# Substitutions in an antibody Fv against a GntR family transcriptional regulator

The target is a GntR family transcriptional regulator from Micromonosporaceae.

Target sequence: MDELIKDLLRRIEVGEFQPGSQIPSTQELSDHYDVSVSTIHRAVAKLRGQGVLVGRPGRGVFVAESTRR

Starting Fv, numbered sequentially along each chain: VH: EVQLVQSGAEVKKPGASVKVSCKASGYSFTKNAFHWVRQAPGQGLEWIGYIGPRLDIRTYRRKFQGRVTMTADTSTSTVYMELSSLRSEDTAVYYCARPYGDRFGFAYWGQGTLVTVSS VL: DVQVTQSPSSLSASVGDRVTITCRSSQSLQDADGTYFLSWYLHKPGKAPQLLIYEANKLQSGVPDRFSGSGSGTDFTLTISSLQPEDFATYYCQQSQYNPWTFGQGTKVEIK

Computed backbone of the complex, before any changes:
Amino acid sequence: MDELIKDLLRRIEVGEFQPGSQIPSTQELSDHYDVSVSTIHRAVAKLRGQGVLVGRPGRGVFVAESTRR
Amino acid sequence: EVQLVQSGAEVKKPGASVKVSCKASGYSFTKNAFHWVRQAPGQGLEWIGYIGPRLDIRTYRRKFQGRVTMTADTSTSTVYMELSSLRSEDTAVYYCARPYGDRFGFAYWGQGTLVTVSS
Amino acid sequence: DVQVTQSPSSLSASVGDRVTITCRSSQSLQDADGTYFLSWYLHKPGKAPQLLIYEANKLQSGVPDRFSGSGSGTDFTLTISSLQPEDFATYYCQQSQYNPWTFGQGTKVEIK
Repeated sequence: MDELIKDLLRRIEVGEFQPGSQIPSTQELSDHYDVSVSTIHRAVAKLRGQGVLVGRPGRGVFVAESTRR
Repeated sequence: EVQLVQSGAEVKKPGASVKVSCKASGYSFTKNAFHWVRQAPGQGLEWIGYIGPRLDIRTYRRKFQGRVTMTADTSTSTVYMELSSLRSEDTAVYYCARPYGDRFGFAYWGQGTLVTVSS
Repeated sequence: DVQVTQSPSSLSASVGDRVTITCRSSQSLQDADGTYFLSWYLHKPGKAPQLLIYEANKLQSGVPDRFSGSGSGTDFTLTISSLQPEDFATYYCQQSQYNPWTFGQGTKVEIK
């Protein structure tokens, strides 16, 4: 769990997923990290709690758009 | 004990700015974002936006874009919300609030800061 | 934006009554693992809001079990099984599945 969250944060920090872009689906992340879908959901929820990820109606999970200021 | 302690009440004139502080203790400063919520007299609760200190993420509700600025000071475990170009309709109690862990209900609230905008 | 709308806007009740408040979302609040990010708060003048229910049906620590939440998809209910004197307040639902996070307009529960 902690290693998954750290790696996903790192990918966001280095710009692999740009602000406002959609992250890979739960299934795609499950396959990538070789963990259960339930584990991905919990990791995403923690990153949403930090404000790094957001849900958008009908469009999935996105990297938050930060106001520059 | 998890606490969010806000700065005191403010009286401002239209066109001025106000900066409200929210000091956190008893829970990791970076584990969850700090949200700001206000309630104008006779009105419901209104979400303003949040600051996530982990990556310095700021997300504001569209109606406040351009007038609100949120900042975080990790060294003092304090977040700030500044609202500019104040109008009388900005008179409200302003709260900082936090979820806990991966739960999204606001489990922790500051005591509120009354901001009064009057001519 | 996802709107949540409460019903009724106000109600009058007596101590001991069963009170039901509904919250309807303009879109489904279901997360991929079946969780619904819908919360209920109690708010009294001069005090900070108090979280009662999170994830639609989970009771927050320290909240009396006369409060319960139910519902799924777009329709959610807060129930107070036996109203107590301290429960006269305004109640808000809130969705946190989608940005911006939104509150219902509130339901004022008054003594009668």

Every structure and binding outcome described here is a computational prediction rather than a measurement.

## 1. Light-chain Asp31 to Phe

Light-chain Asp31 to Phe, in CDR-L1, is a predicted improvement on the starting design. The aspartate only grazes target Arg48, whereas the phenylalanine rests against target His41 and Val44 on the same helix. This patch probably suits a broad nonpolar ring better than a short carboxylate that forms no salt bridge. The variant becomes the current lead.

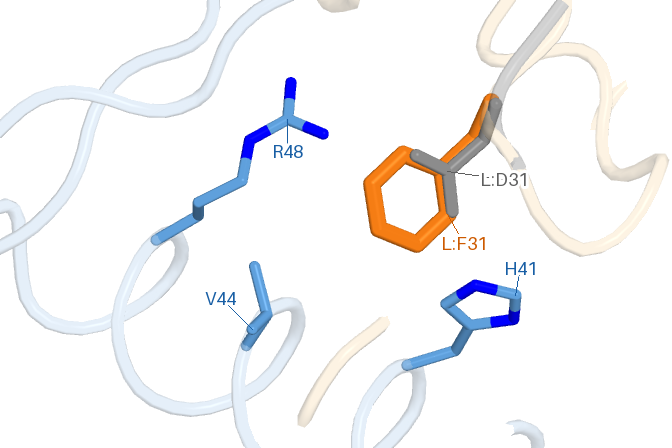
Light-chain Asp31 (gray) to Phe (orange), with target His41, Val44 and Arg48 (blue). These views use one predicted model apiece and draw its polar contacts as dashes; the text counts only contacts that most of the models share.

## 2. Heavy-chain Phe104 to Leu

Computationally, the binder carrying heavy-chain Phe104 to Leu binds far more favorably than the current lead. The CDR-H3 phenylalanine contacts target Ala45, Arg48 and Gly49, while leucine keeps only Arg48. Reduced contact does not itself explain the gain, but a smaller aliphatic side chain may fit against the helix with less crowding. The substitution is carried forward.

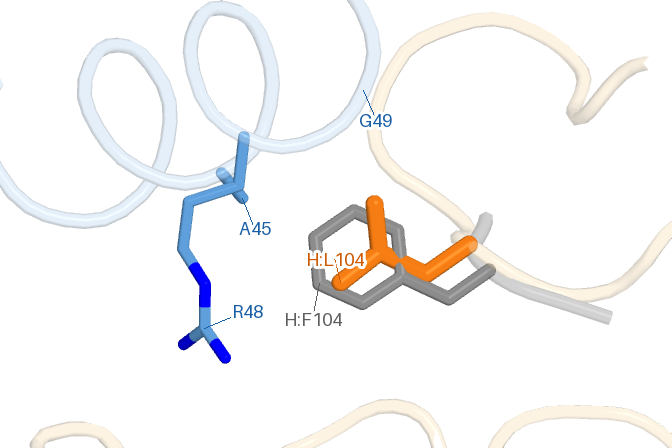
Heavy-chain Phe104 to Leu, with target Ala45, Arg48 and Gly49.

## 3. Heavy-chain Tyr50 to Gly

If heavy-chain Tyr50 were changed to Gly, binding would be expected to suffer. This CDR-H2 tyrosine lies against target Gly51 and hydrogen-bonds to its backbone, whereas the replacement makes no consistent contact. Heavy-chain Ile57 gains contact with target Val52, but heavy-chain Thr59 loses its hydrogen bond to the backbone of target Glu65. The tyrosine appears to anchor this region, and it is retained.

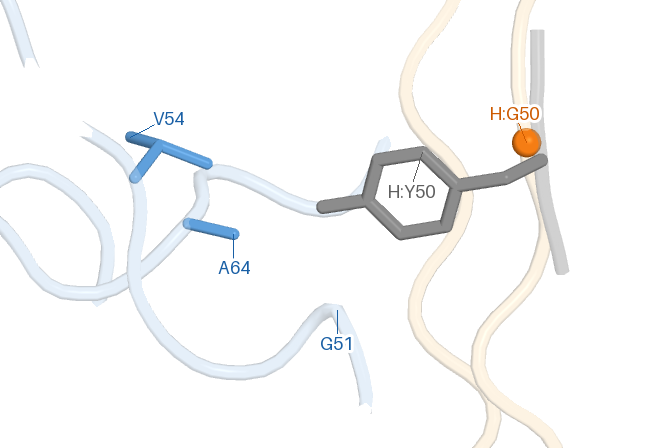
Heavy-chain Tyr50 to Gly, with target Gly51, Val54 and Ala64.

## 4. Heavy-chain Ala33 to His

For the heavy-chain Ala33 to His variant, predicted binding deteriorates sharply. The CDR-H1 alanine shares a backbone-to-backbone hydrogen bond with target Gly49. The histidine variant cannot be placed reliably on the target, so its contacts are unknown. Backbones this close together probably leave little room for an imidazole ring. Alanine stays.

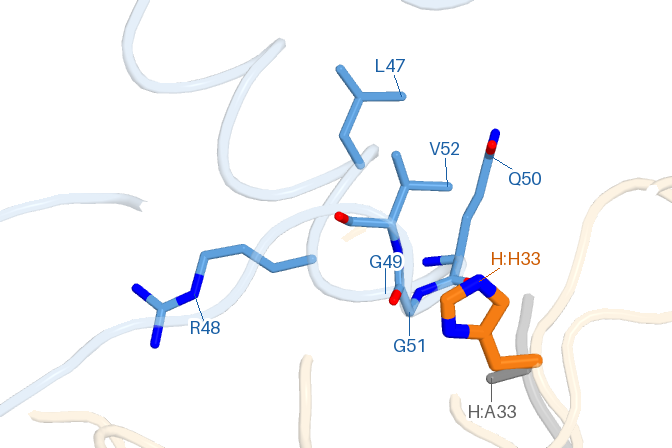
Heavy-chain Ala33 to His, overlaid on the earlier design's pose, with target Leu47 through Val52.

## 5. Light-chain Phe37 to Asp

The computed verdict on light-chain Phe37 to Asp is a severely impaired binder. The CDR-L1 phenylalanine only brushes target Ala45 and Arg48, while aspartate forms a salt bridge with that arginine. Heavy-chain Ile57 also reaches target Ala64, and heavy-chain Leu55 loses target Leu9. The new charge pair may not repay the cost of stripping water from a carboxylate, or the ring may support neighboring binder loops. Phenylalanine is kept.

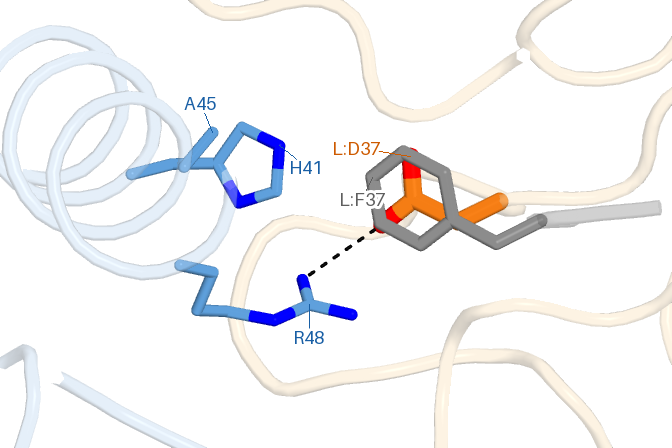
Light-chain Phe37 to Asp, with target His41, Ala45 and Arg48.

## 6. Heavy-chain Asp102 to Phe

Heavy-chain Asp102 to Phe greatly weakens predicted affinity for the target. The CDR-H3 aspartate sits against target Ala45 and Lys46, and with phenylalanine no dependable binding arrangement emerges. A small acidic residue plausibly suits this basic stretch of helix better than a large hydrophobic one, although size and charge cannot be separated here. The current lead stands.

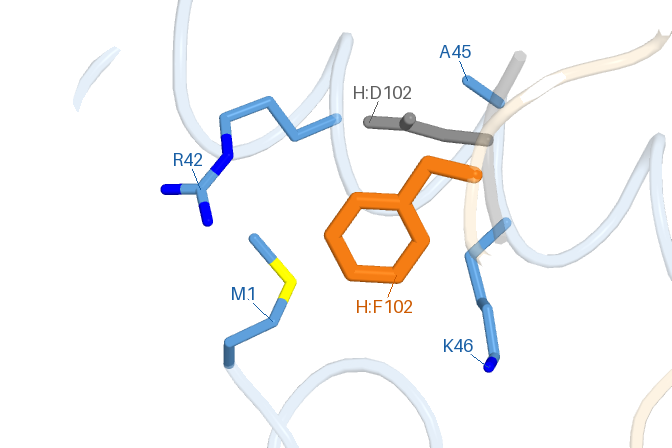
Heavy-chain Asp102 to Phe, with target Met1, Arg42, Ala45 and Lys46.

## 7. Light-chain Tyr98 to Phe

Light-chain Tyr98 to Phe gives essentially no predicted change from the current lead. Either ring at this CDR-L3 position lies against target Arg56 and Pro57, suggesting that the hydroxyl contributes little. Heavy-chain Gln65 loses a hydrogen bond to target Thr67 without evident cost. The substitution is not adopted.

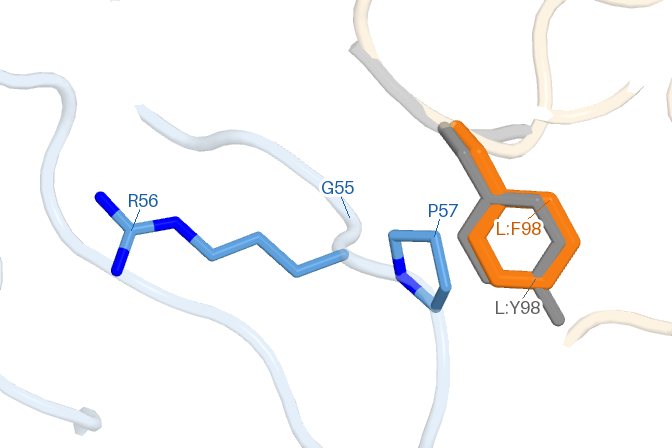
Light-chain Tyr98 to Phe, with target Gly55, Arg56 and Pro57.

## 8. Heavy-chain Tyr50 to Thr

Computationally, the binder carrying heavy-chain Tyr50 to Thr binds less favorably than the current lead. Threonine has a hydroxyl but seems too short to reproduce the tyrosine's packing and hydrogen bond at target Gly51. Heavy-chain Thr59 and Gln65 also lose their hydrogen bonds to the target. New contacts from heavy-chain Ala33, Ile57 and Pro99 to target Gln50, Val52 and Gly49, respectively, apparently fail to compensate. Tyrosine stays.

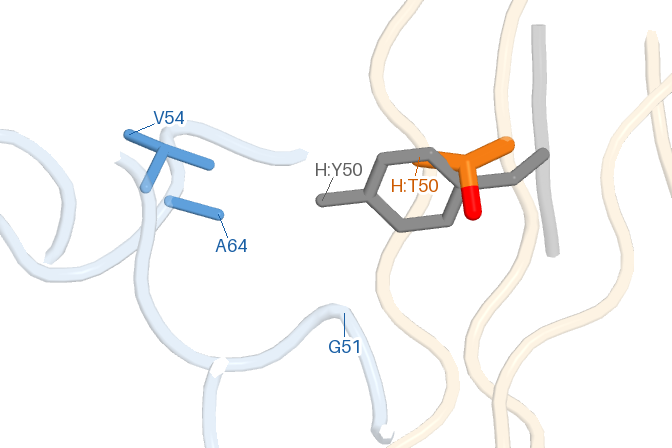
Heavy-chain Tyr50 to Thr, with target Gly51, Val54 and Ala64.

## 9. Heavy-chain Gly52 to Arg

If heavy-chain Gly52 were changed to Arg, binding is predicted to be severely compromised. The CDR-H2 glycine makes only glancing contact with target Gln50, and the arginine variant's position on the target is uncertain. Glycine may matter for the space it leaves or the loop shape it permits. It is retained.

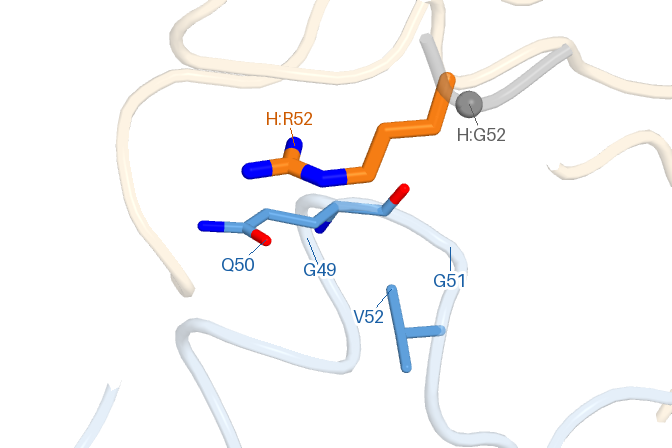
Heavy-chain Gly52 to Arg, overlaid on the earlier design's pose, with target Gly49 through Val52.

## 10. Heavy-chain Leu55 to Arg

For the heavy-chain Leu55 to Arg variant, modelled binding deteriorates. The CDR-H2 leucine nestles against target Leu9, Glu13 and Val52, and arginine trades this for a salt bridge with the glutamate. Elsewhere, heavy-chain Ile57 meets target Val52 and heavy-chain Asp102 pairs with target Arg42. However, heavy-chain Asn32 loses its hydrogen bond to target Gly49, and heavy-chain Arg54 leaves target Leu9. Covering this partly hydrophobic patch seems worth more than the added charge pairs. Leucine is kept.

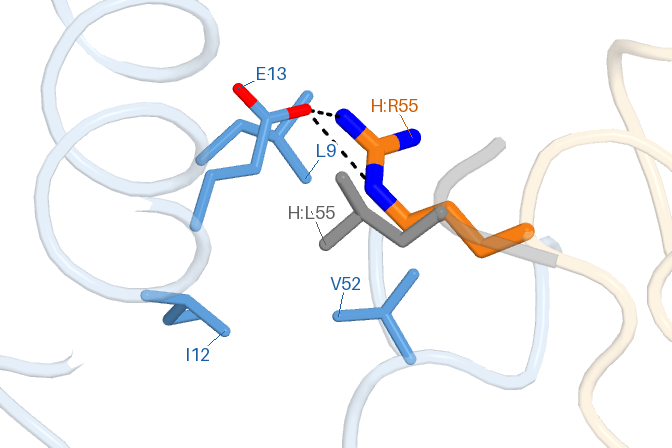
Heavy-chain Leu55 to Arg, with target Leu9, Ile12, Glu13 and Val52.

## 11. Heavy-chain Leu104 to Tyr

The computed verdict on heavy-chain Leu104 to Tyr is a greatly impaired binder. Leucine contacts only target Arg48, while tyrosine also lies against target Ala45 and Gly49 and hydrogen-bonds to the alanine's backbone. Both aromatic residues examined here touch more of the helix than leucine yet fare much worse, consistent with a site too tight for a ring. Leucine remains.

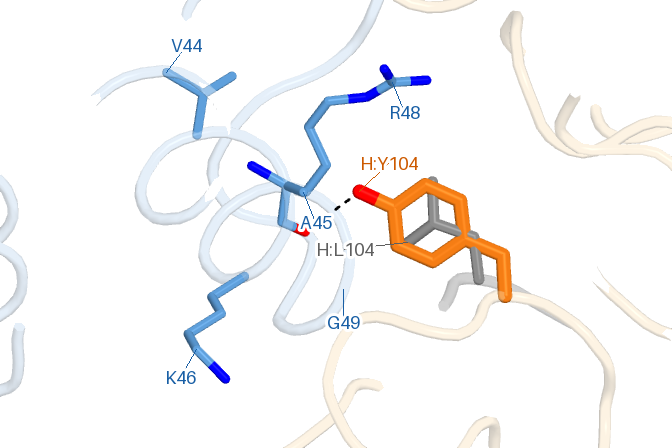
Heavy-chain Leu104 to Tyr, with target Val44, Ala45, Lys46, Arg48 and Gly49.

## 12. Heavy-chain Gly52 to Lys

Heavy-chain Gly52 to Lys sharply weakens predicted affinity. Glycine skims target Gln50, and the lysine variant, like the arginine one, yields no trustworthy complex. Lack of room is again plausible, but both replacements are long and positive, so charge may also contribute. The current lead is unchanged.

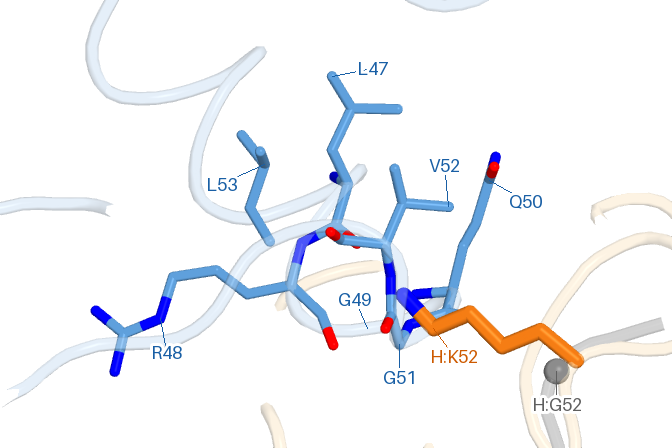
Heavy-chain Gly52 to Lys, overlaid on the earlier design's pose, with target Leu47 through Leu53.

## 13. Heavy-chain Asn32 to Tyr

Heavy-chain Asn32 to Tyr is a large predicted regression from the current lead. The CDR-H1 asparagine sits against target Gly49 and hydrogen-bonds to its backbone, whereas tyrosine merely grazes target Gly49 and Gln50. Contacts with the target's Ala64 to Thr67 segment are rearranged, and heavy-chain Leu55 loses target Leu9. A compact amide probably meets the backbone at the helix end in a way the longer phenol cannot. Asparagine is retained.

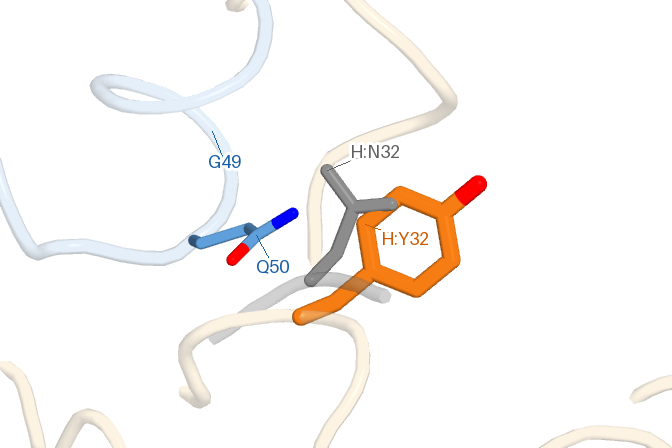
Heavy-chain Asn32 to Tyr, with target Gly49 and Gln50.

## 14. Light-chain Thr35 to Ile

Computationally, the binder carrying light-chain Thr35 to Ile binds more favorably than the current lead. The CDR-L1 threonine has no persistent target contact, and isoleucine only just reaches target Arg42. That arginine, however, gains salt bridges to heavy-chain Asp102 and light-chain Glu55, and light-chain Phe37 settles against target Arg48. Heavy-chain Leu55 loses target Leu9, and light-chain Asp33 loses target His41. The benefit is probably indirect, perhaps through better positioning of the neighboring charged groups. The substitution is carried forward.

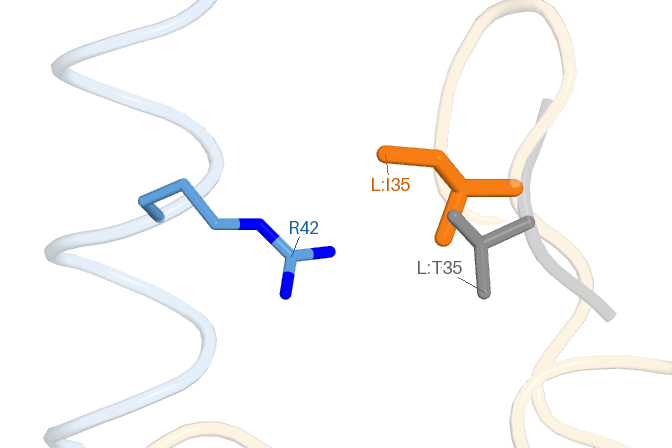
Light-chain Thr35 to Ile, with target Arg42.

## 15. Light-chain Phe31 to Tyr

If light-chain Phe31 were changed to Tyr, binding would be expected to stay about the same. Both rings cover target His41, Val44 and Arg48. Tyrosine adds contact with target Ala45 and hydrogen bonds to the backbones of target His41 and Ala45. These may simply replace bonds to water, leaving the ring as the main contributor. Phenylalanine stays.

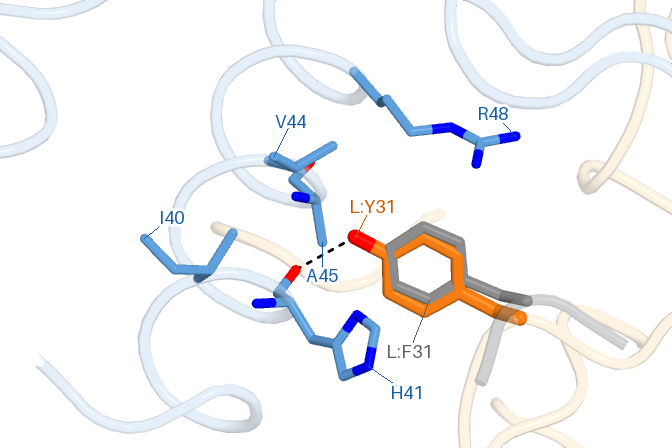
Light-chain Phe31 to Tyr, with target Ile40, His41, Val44, Ala45 and Arg48.

## Final design

The best design combines light-chain Asp31 to Phe, heavy-chain Phe104 to Leu and light-chain Thr35 to Ile. It is predicted to bind far better than the starting design, and its interface is modelled with confidence.

Final sequence: VH: EVQLVQSGAEVKKPGASVKVSCKASGYSFTKNAFHWVRQAPGQGLEWIGYIGPRLDIRTYRRKFQGRVTMTADTSTSTVYMELSSLRSEDTAVYYCARPYGDRLGFAYWGQGTLVTVSS VL: DVQVTQSPSSLSASVGDRVTITCRSSQSLQFADGIYFLSWYLHKPGKAPQLLIYEANKLQSGVPDRFSGSGSGTDFTLTISSLQPEDFATYYCQQSQYNPWTFGQGTKVEIK

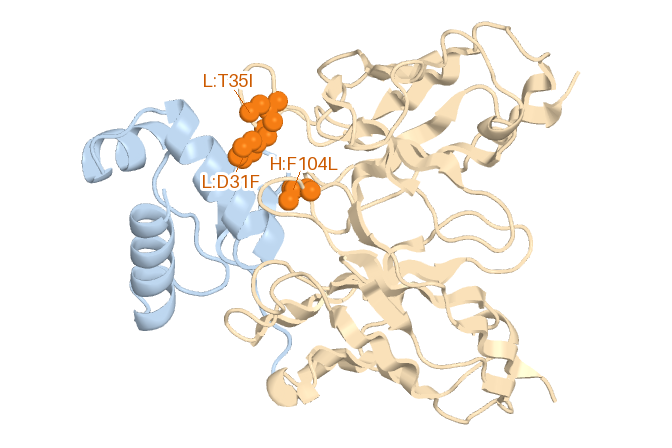
The final complex, with the target in pale blue, the binder in pale orange and side chains that differ from the start as orange spheres.

## What this target wants from a binder

The predictions favor a close, uncrowded fit along the target helix from His41 to Gln50. They prefer an aromatic ring, Phe or Tyr, at light-chain 31, leucine over an aromatic ring at heavy-chain 104, and phenylalanine over aspartate at light-chain 37. Near target Arg42, they favor aspartate at heavy-chain 102 and isoleucine at light-chain 35.

Where the helix ends, target Gly49 and Gly51 offer backbone hydrogen bonds. The favored partners are heavy-chain Asn32, Ala33 and Tyr50, with heavy-chain Gly52 alongside. Bulky side chains at heavy-chain 32, 33 or 52 are strongly disfavored, and shortening heavy-chain 50 also costs predicted affinity.

Farther out, the predictions favor leucine at heavy-chain 55 and accept Tyr or Phe at light-chain 98. Heavy-chain Ile57 to Tyr60 hold target Glu65 to Thr67, partly through backbone hydrogen bonds, although their side-chain preferences are untested.

The predictions argue against giving up a well-fitted hydrophobic residue merely to gain a polar contact. New salt bridges from light-chain 37 and heavy-chain 55, and a new hydrogen bond from heavy-chain 104, all accompany weaker computed binding.